Q: The target is a polyketide cyclase from Fusobacterium: MIFSIEKTFDFDIKIVWNVITNFKKYHWRSELSRVDIINEKEFIEVTKDGYLTNFKIIKEEKFKYLEFKINNSNLEGYWKGEFLVENGKTKIKFVEDLKAKKTWLTPILKIYVKRQQKIYMKNLEKYLYENVNKLGV

The starting nanobody, numbered sequentially along its chain, is: QVQLVESGGGLVQAGGSLRLSCAASGFNNKKFMVYWYRQAPGKEREWVAAIFGEENDTEYADSVKGRFTISRDNAKNTVYLQMNSLKPEDTAVYYCYVLRVEEYWGQGTQVTVSA

This is the structural model for those sequences.
């Protein structure tokens, strides 16, 4: 299952990158109750439903690319993020390449993942707008 | 402890209607995603409908869109599946399903649609 979402923000790429990569400041994420930092490359997201997902950083190219390995009880795979400067704005493209651990979960996980991607982008945009003075120059 | 109990199945003629209920206990239903699945004899389980989050957003399989409606009564901690314009191919055991840390299935309720 492959899921992709793109969004362009009228913000500097360093600002967008720093917000996305600061995993311990997760309060802007509406679907999370907690993030547990395990080490420099590994963290656990806990949803408000109590769902735990393990993320392990595989590749990181500052201001360009971020890749996680994803694992939880129902799915596993990879999250990939590309960051581009486009006409003085920041364009991000997220791609999730995921496999359901049980075949009958595939349709509900497709719905779930698509919804979570949209919620993430809405949360990010709202946070950037509300904090432009604190985040920027 | 989480329990799910389906009811409302039965025998109905094609074009008829049934309303299935999924009574939940041991959790706060309004925070969880609730799904209906069905399984016809000799076939794999098939997702039918879903109700999400506190806003009660809904999703349906293409085979039931416009005929089936999922809804939730948070006061009764119960999810419903209203099935209209039933067809013989809707004949199956219908299950409610919740996925949290663990998965929870009801026992199922039989729906039989005669020609």
């Amino acid at each position: 299952m492959i899921f992709s979402i793109e969004k362009t923000f009228d913000f500097d790429i360093k600002i967008v990158w720093n917000v996305i990569t600061n995993f311990k400041k997760y309060h802007w994420r509406s679907e999370l109750s907690r993030v547990d930092i395990i080490n420099e490359k590994e963290f656990i997201e806990v949803t408000k439903d109590g769902y735990l997902t393990n993320f392990k950083i595989i590749k990181e190219e500052k201001f360009k690319y971020l890749e996680f390995k994803i694992n939880n009880s129902n799915l596993e795979g990879y999250w990939k993020g590309e960051f581009l400067v486009e006409n003085g704005k920041t364009k991000i493209k997220f791609v999730e390449d995921l496999k359901a651990k049980k075949t009958w979960l595939t349709p509900i996980l497709k719905i779930y993942v698509k919804r979570q991607q949209k919620i993430y982008m809405k949360n990010l945009e709202k946070y950037l707008y509300e904090n432009v003075n604190k985040l920027g120059v | 402890q989480v329990q799910l109990v389906e009811s409302g199945g039965g025998l109905v003629q094609a074009g008829g209607s049934l309303r299935l209920s999924c009574a939940a206990s041991g959790f706060n239903n309004k925070k969880f995603m609730v799904y209906w699945y069905r399984q016809a004899p000799g076939k794999e389980r098939e997702w039918v409908a879903a109700i999400f989050g506190e806003e009660n957003d809904t999703e349906y399989a293409d085979s039931v869109k416009g005929r089936f409606t999922i809804s939730r009564d948070n006061a009764k901690n119960t999810v419903y599946l209203q099935m209209n314009s039933l067809k013989p191919e809707d004949t199956a055991v219908y299950y409610c399903y919740v996925l949290r840390v663990e998965e929870y299935w009801g026992q199922g309720t039989q729906v039989t649609v005669s020609a």

A: Every structure and outcome here reflects a computed prediction of the interface, not a laboratory measurement.

Q: The first trial is N29→S/R100→L in the binder. N29 in CDR1 has no steady target contact, and R100 in CDR3 grazes target Y51. Is predicted binding tighter or looser?

A: Looser, so the starting design stays. The variant cannot be placed confidently on the target, leaving no contacts to explain the loss.

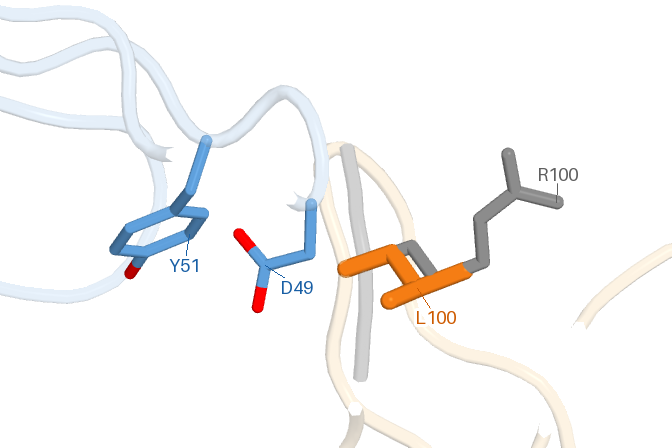
R100→L near target D49 and Y51, with the old side chain gray, the new one orange and target residues blue. In every panel, a dashed line is a polar contact in that particular model; some don't hold up in repeat predictions, and the text doesn't count them.

Q: K31 in CDR1 has no steady partner, while F52 in CDR2 rests against target I111 and R115. Is K31→E/F52→L expected to bind less or more avidly than the start?

A: About equally, and it is not kept. E31 brushes target D49, and L52 reaches both of the phenylalanine's partners, suggesting that this patch needs no aromatic ring.

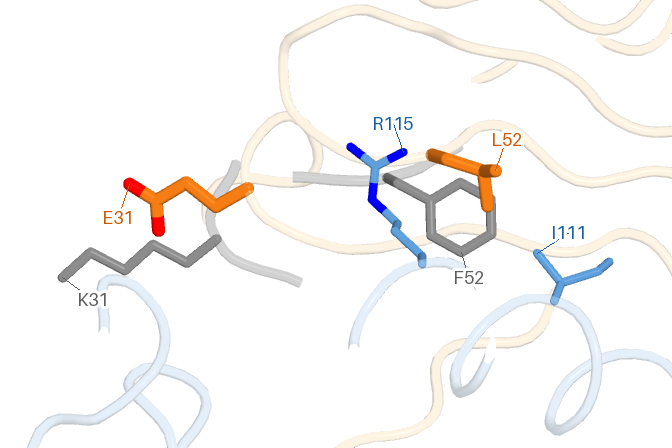
F52→L and K31→E, with target I111 and R115.

Q: E59 in CDR2 lies against target I111, and R100 skims target Y51. Does E59→N/R100→L weaken predicted binding?

A: Yes, greatly, and no reliable pose emerges, so the pair is dropped. Both losing variants share R100→L, which casts suspicion on that leucine, though neither tests it alone.

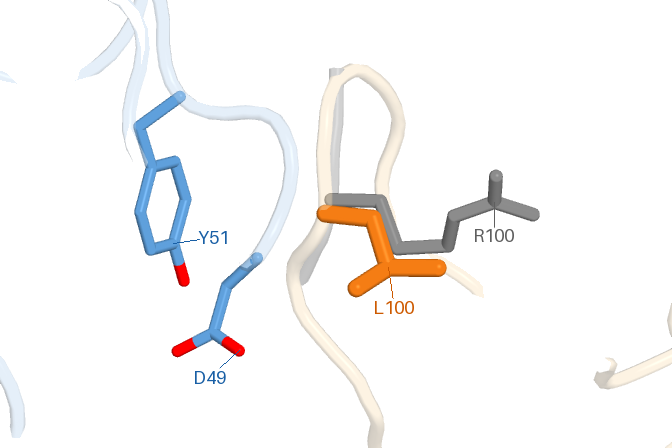
R100→L beside target D49 and Y51.

Q: F32 in CDR1 leans on target D49. Does F32→E/R100→K, which also replaces the arginine near target Y51, damage the interface?

A: No, predicted binding holds, but the start stays best. E32 has no steady contact, and K100 still grazes target Y51. The phenylalanine seems dispensable, and lysine preserves the long, positive character of arginine.

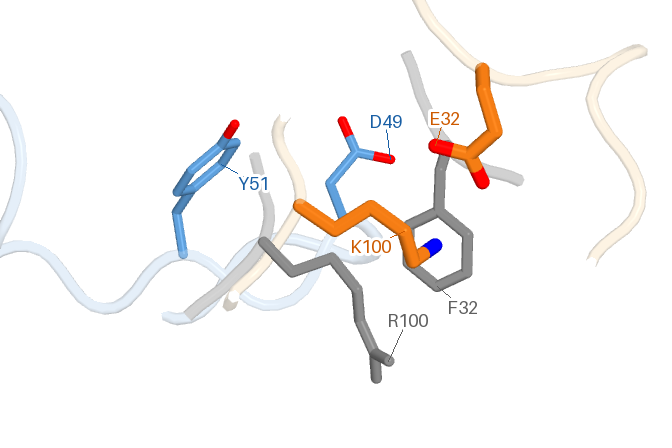
R100→K and F32→E, with target D49 and Y51.

Q: Y35 in CDR1 contacts target I108, and L99 in CDR3 contacts target N74. Tighter or looser after Y35→F/L99→F?

A: Neither, really, in the prediction, so both are set aside. F35 keeps target I108, while F99 spreads across target Y51, N74, L105, I108, L109 and Y112. However, binder W47 loses target I108 and binder Y97 loses target L105, so the larger ring may merely redistribute packing.

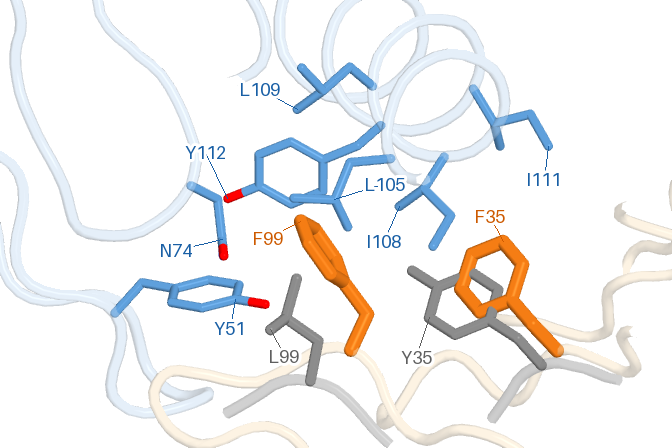
L99→F and Y35→F, with target Y51, N74, L105, I108, L109, I111 and Y112.

Q: F32→W/Y35→H changes the CDR1 rings touching target D49 and I108, respectively. Does it bind less or more avidly?

A: About equally, as modelled, and it is not adopted. W32 has no steady partner, and H35 still meets target I108. Binder M33 shifts from target Y112 to I111, and binder R100 gains a salt bridge to target D49. These changes may cancel.

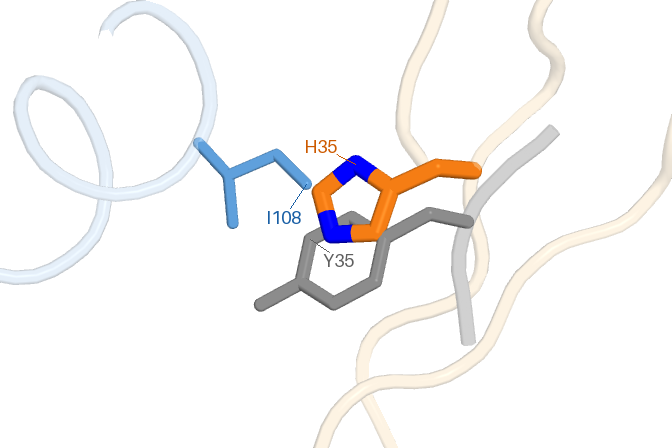
Y35→H beside target I108.

Q: D57 in CDR2 lies against target R115 and forms a salt bridge with it, while L99 touches target N74. Does D57→K/L99→K make a weaker binder?

A: Yes, far weaker by prediction, and it is discarded. With no dependable pose, the cause is conjecture: K57 could repel target R115, and K99 would bring charge near a hydrophobic helix face.

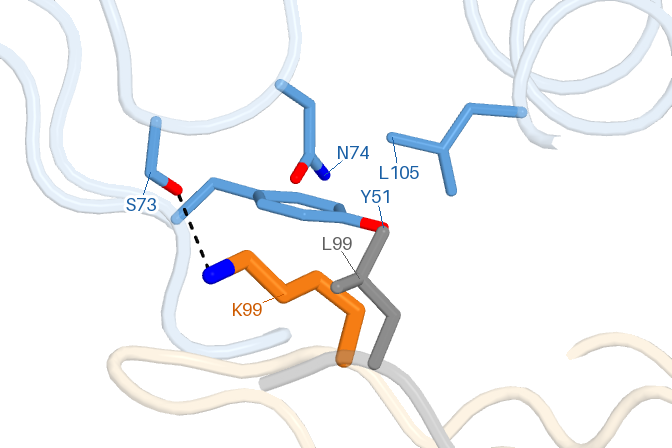
L99→K with target Y51, S73, N74 and L105.

Q: In CDR3, Y97 sits against target L105 and I108, and L99 against target N74. Does Y97→H/L99→Y harm the interface?

A: Yes, predicted binding suffers badly, and the start is retained. No convincing placement is found. Histidine may cover the hydrophobic patch poorly, or the hydroxyl of Y99 may be hard to accommodate where phenylalanine fits.

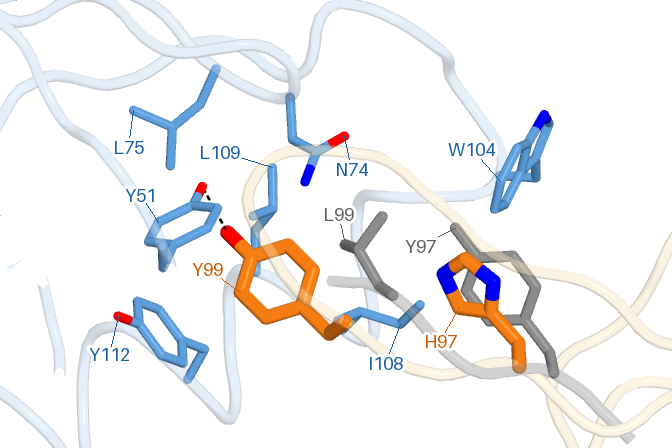
L99→Y and Y97→H, with target residues including Y51, N74, W104 and I108.

Q: D57→L/L99→R again replaces the partners of target R115 and N74. Tighter or looser?

A: Much looser in the prediction, with no trustworthy pose, so neither is kept. Like the double lysine variant, it removes an acid beside target R115 and puts a positive charge at binder position 99. Either could be responsible.

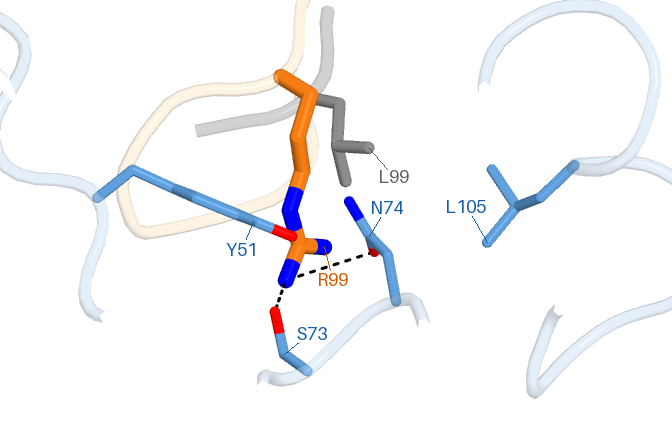
L99→R with target Y51, S73, N74 and L105.

Q: F32 touches target D49, while E103 in CDR3 forms a salt bridge with target K102 and rests on target W104. Does F32→R/E103→N bind less or more avidly?

A: Computed binding is about equal, so the start remains. R32 contacts target D49 and hydrogen-bonds to its backbone. N103 keeps target W104 but loses the bridge, and binder R100 gains a backbone hydrogen bond to target S73. The new bonds may offset the lost charge pair.

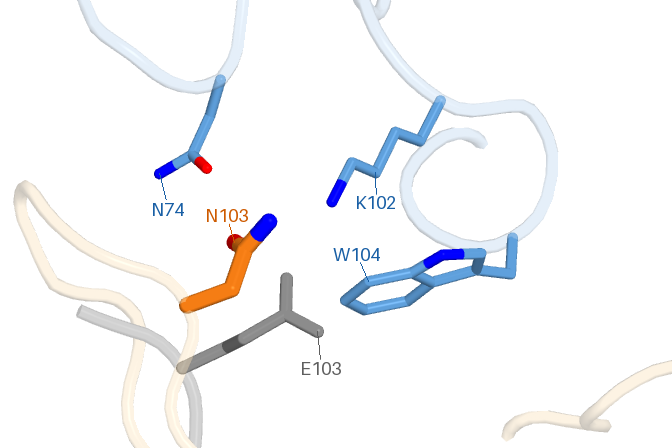
E103→N with target N74, K102 and W104.

Q: F52 meets target I111 and R115, and V101 in CDR3 only brushes target G50, Y51 and S73. Does F52→L/V101→N weaken binding?

A: No, it is predicted to strengthen it, and this becomes the best design so far. L52 keeps both contacts, and N101 makes a backbone hydrogen bond to target S73, although binder D57 loses its bridge to target R115. Since F52→L changes little alongside K31→E, asparagine is the likelier contributor, perhaps suiting this polar edge better than valine.

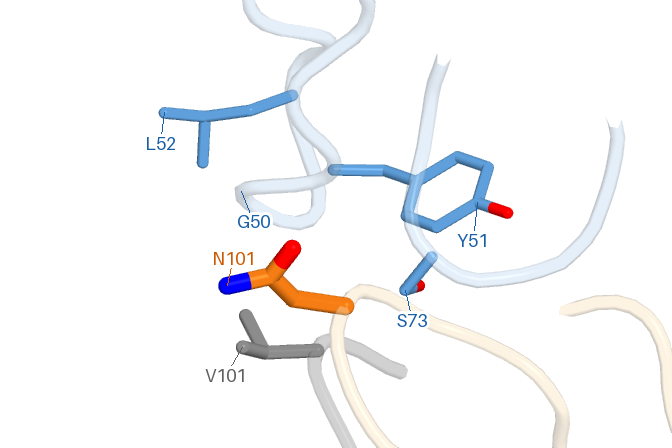
V101→N with target G50, Y51, L52 and S73.

Q: In that design, A50 in CDR2 has no steady contact, while R100 lies against target D49 and hydrogen-bonds to its backbone. Does A50→I/R100→M damage the interface?

A: Yes, expected binding falls sharply, and both are dropped. The pose is too uncertain to show why. Methionine cannot reproduce arginine's side-chain hydrogen bonds, and isoleucine might crowd its neighbours.

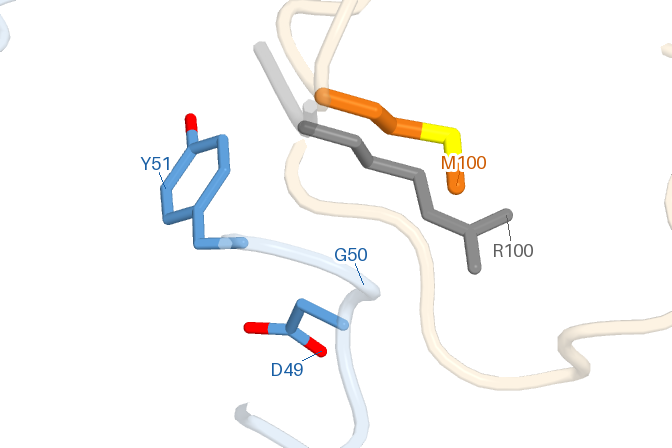
R100→M with target D49, G50 and Y51.

Q: Y35→L/R100→Y replaces the ring on target I108 and the arginine bonded to target D49. Tighter or looser?

A: Looser, as computed, so it is not carried forward. Both new residues touch the same partners, but the hydrogen bond to target D49 disappears. Binder N101 loses its bond to target S73, and framework residues Y37 and W47 lose target I108. Both polar anchoring and helix packing seem to suffer.

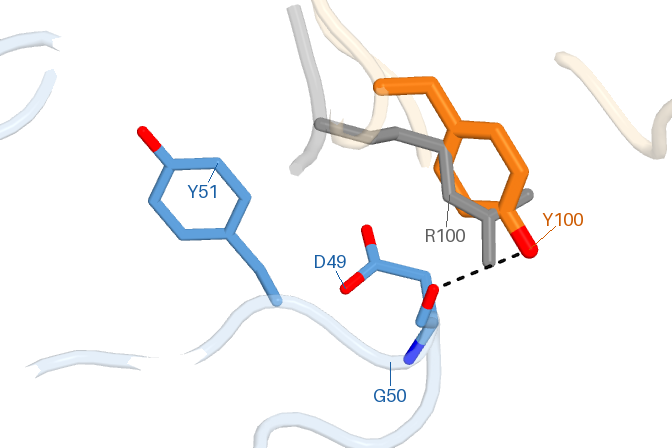
R100→Y with target D49, G50 and Y51.

Q: M33 in CDR1 now contacts target Y112 and R115, and E103 pairs with target K102. Does M33→N/E103→D bind less or more avidly than the best design so far?

A: Far more avidly, by prediction, and both substitutions are kept. N33 only grazes target Y112, while D103 holds the salt bridge and also meets target W104. Binder D57 regains its bridge to target R115, and binder L99 gains target L109 and Y112. Shorter side chains may let the surfaces settle closer, though neither substitution is isolated.

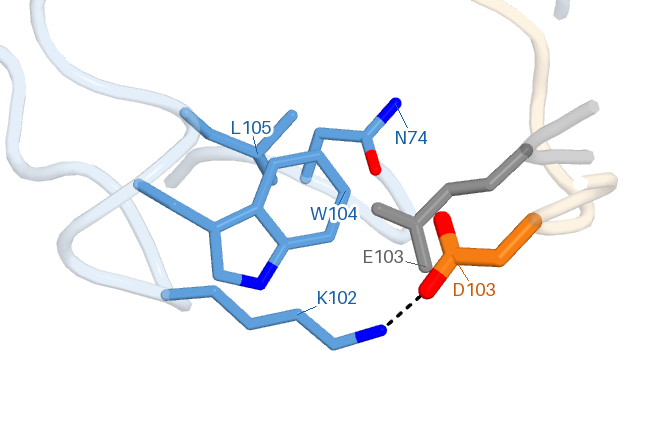
E103→D with target N74, K102, W104 and L105.

Q: L99 now nestles among target Y51, N74, I108, L109 and Y112. R100 touches target D49, bonds to its backbone and makes a backbone hydrogen bond to target N74. Does L99→V/R100→Y weaken binding?

A: Yes, predicted binding is weaker, and the pair is rejected. V99 merely skims target Y51, N74 and L105, and Y100 rests on target D49 without either bond. Binder N101 loses its contact with target Y51 and its bond to the target L52 backbone. New hydrogen bonds from binder N29 to target D49 and binder Y97 to target W104 apparently cannot compensate.

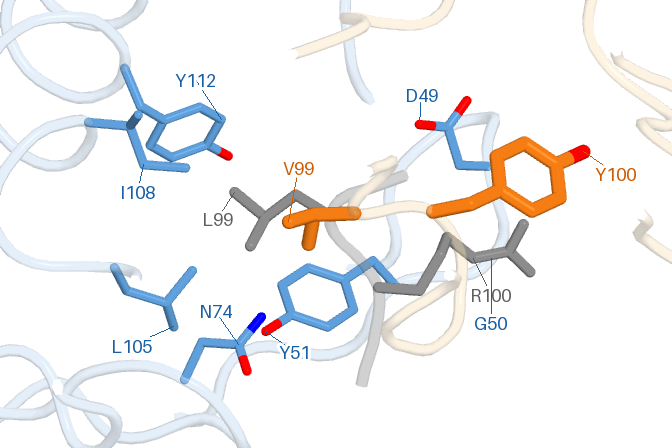
L99→V and R100→Y, with target residues including D49, Y51, N74 and L105.

Q: R100→T/D103→E replaces the arginine bonded to target D49 and N74 and the aspartate against target K102 and W104. Does that hurt the interface?

A: Yes, modelled binding suffers greatly, so the best design so far stands. T100 only brushes target D49, Y51 and N74. E103 keeps the bridge but loses target W104, and binder L99 loses target Y51, L109 and Y112. The two substitutions may together unseat CDR3.

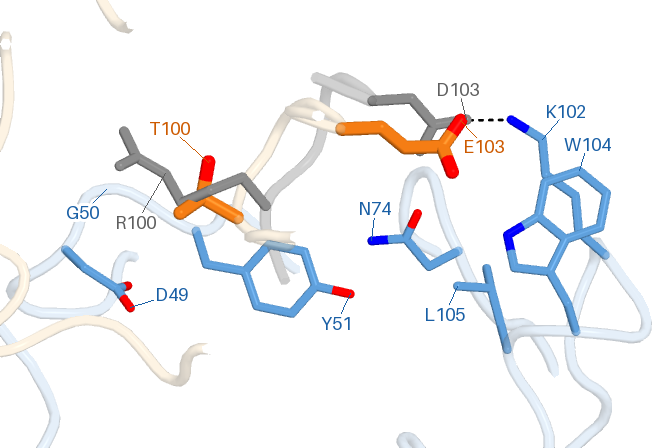
R100→T and D103→E, with target residues including D49, Y51, K102 and W104.

Q: L99→V/R100→N changes the leucine lying between target Y51, N74 and the helix, and the arginine bonded to target D49 and N74. Tighter or looser?

A: Tighter, in the prediction, and both are kept. V99 just grazes target N74, K102 and L105, but N100 lies against target Y51 and makes backbone hydrogen bonds to target S73 and N74. Binder N101 gains a bond to the target G50 backbone, binder Y97 bonds to target W104, and binder D103 adds packing against target K102. Some packing on target I108 and L52 is lost.

This variant differs from the losing L99→V/R100→Y only at position 100, so asparagine is favored over tyrosine there, perhaps because it lets CDR3 lie along the target's loop.

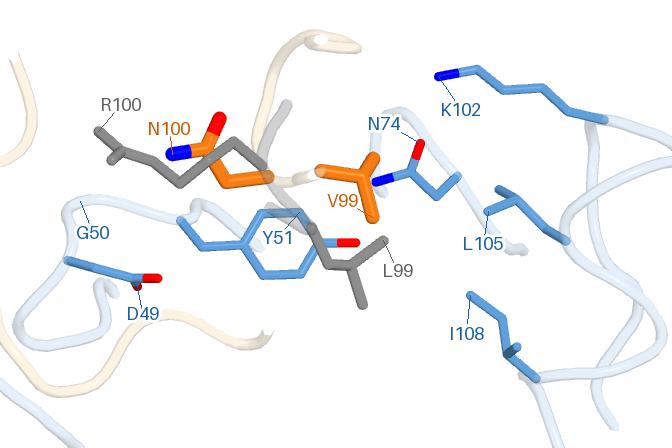
R100→N and L99→V, with target residues including Y51, N74, K102 and L105.

Q: Which design is best overall?

A: The one carrying M33→N/F52→L/L99→V/R100→N/V101→N/E103→D, with a confidently modelled interface and far better predicted binding than the start: QVQLVESGGGLVQAGGSLRLSCAASGFNNKKFNVYWYRQAPGKEREWVAAILGEENDTEYADSVKGRFTISRDNAKNTVYLQMNSLKPEDTAVYYCYVVNNEDYWGQGTQVTVSA

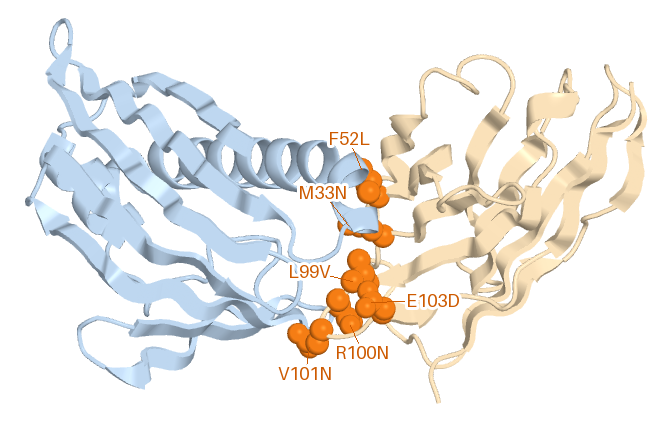
The whole final complex, with the target pale blue, the binder pale orange and side chains that differ from the start as orange spheres.

Q: What does this target want from a binder?

A: The predictions favor aromatic and hydrophobic cover for the helical patch formed by target W104, L105, P107, I108 and I111. Binder Y35, Y37, W47, L52, Y97 and W105 supply it. Acids flank that patch: binder E55 and D57 pair with target R115, and binder D103 with target K102. The short D103 is favored in combination with N33.

In CDR3, they favor asparagines at binder positions 100 and 101, lying against target Y51 and making hydrogen bonds involving the backbone at target G50, L52, S73 and N74. Extra bulk at binder position 99 brings no evident gain.

The predictions disfavor variants that replace binder D57 while making position 99 positive, pair H97 with Y99, or put leucine, methionine, tyrosine or threonine at 100. All come from paired substitutions, so blame for any single one remains an inference.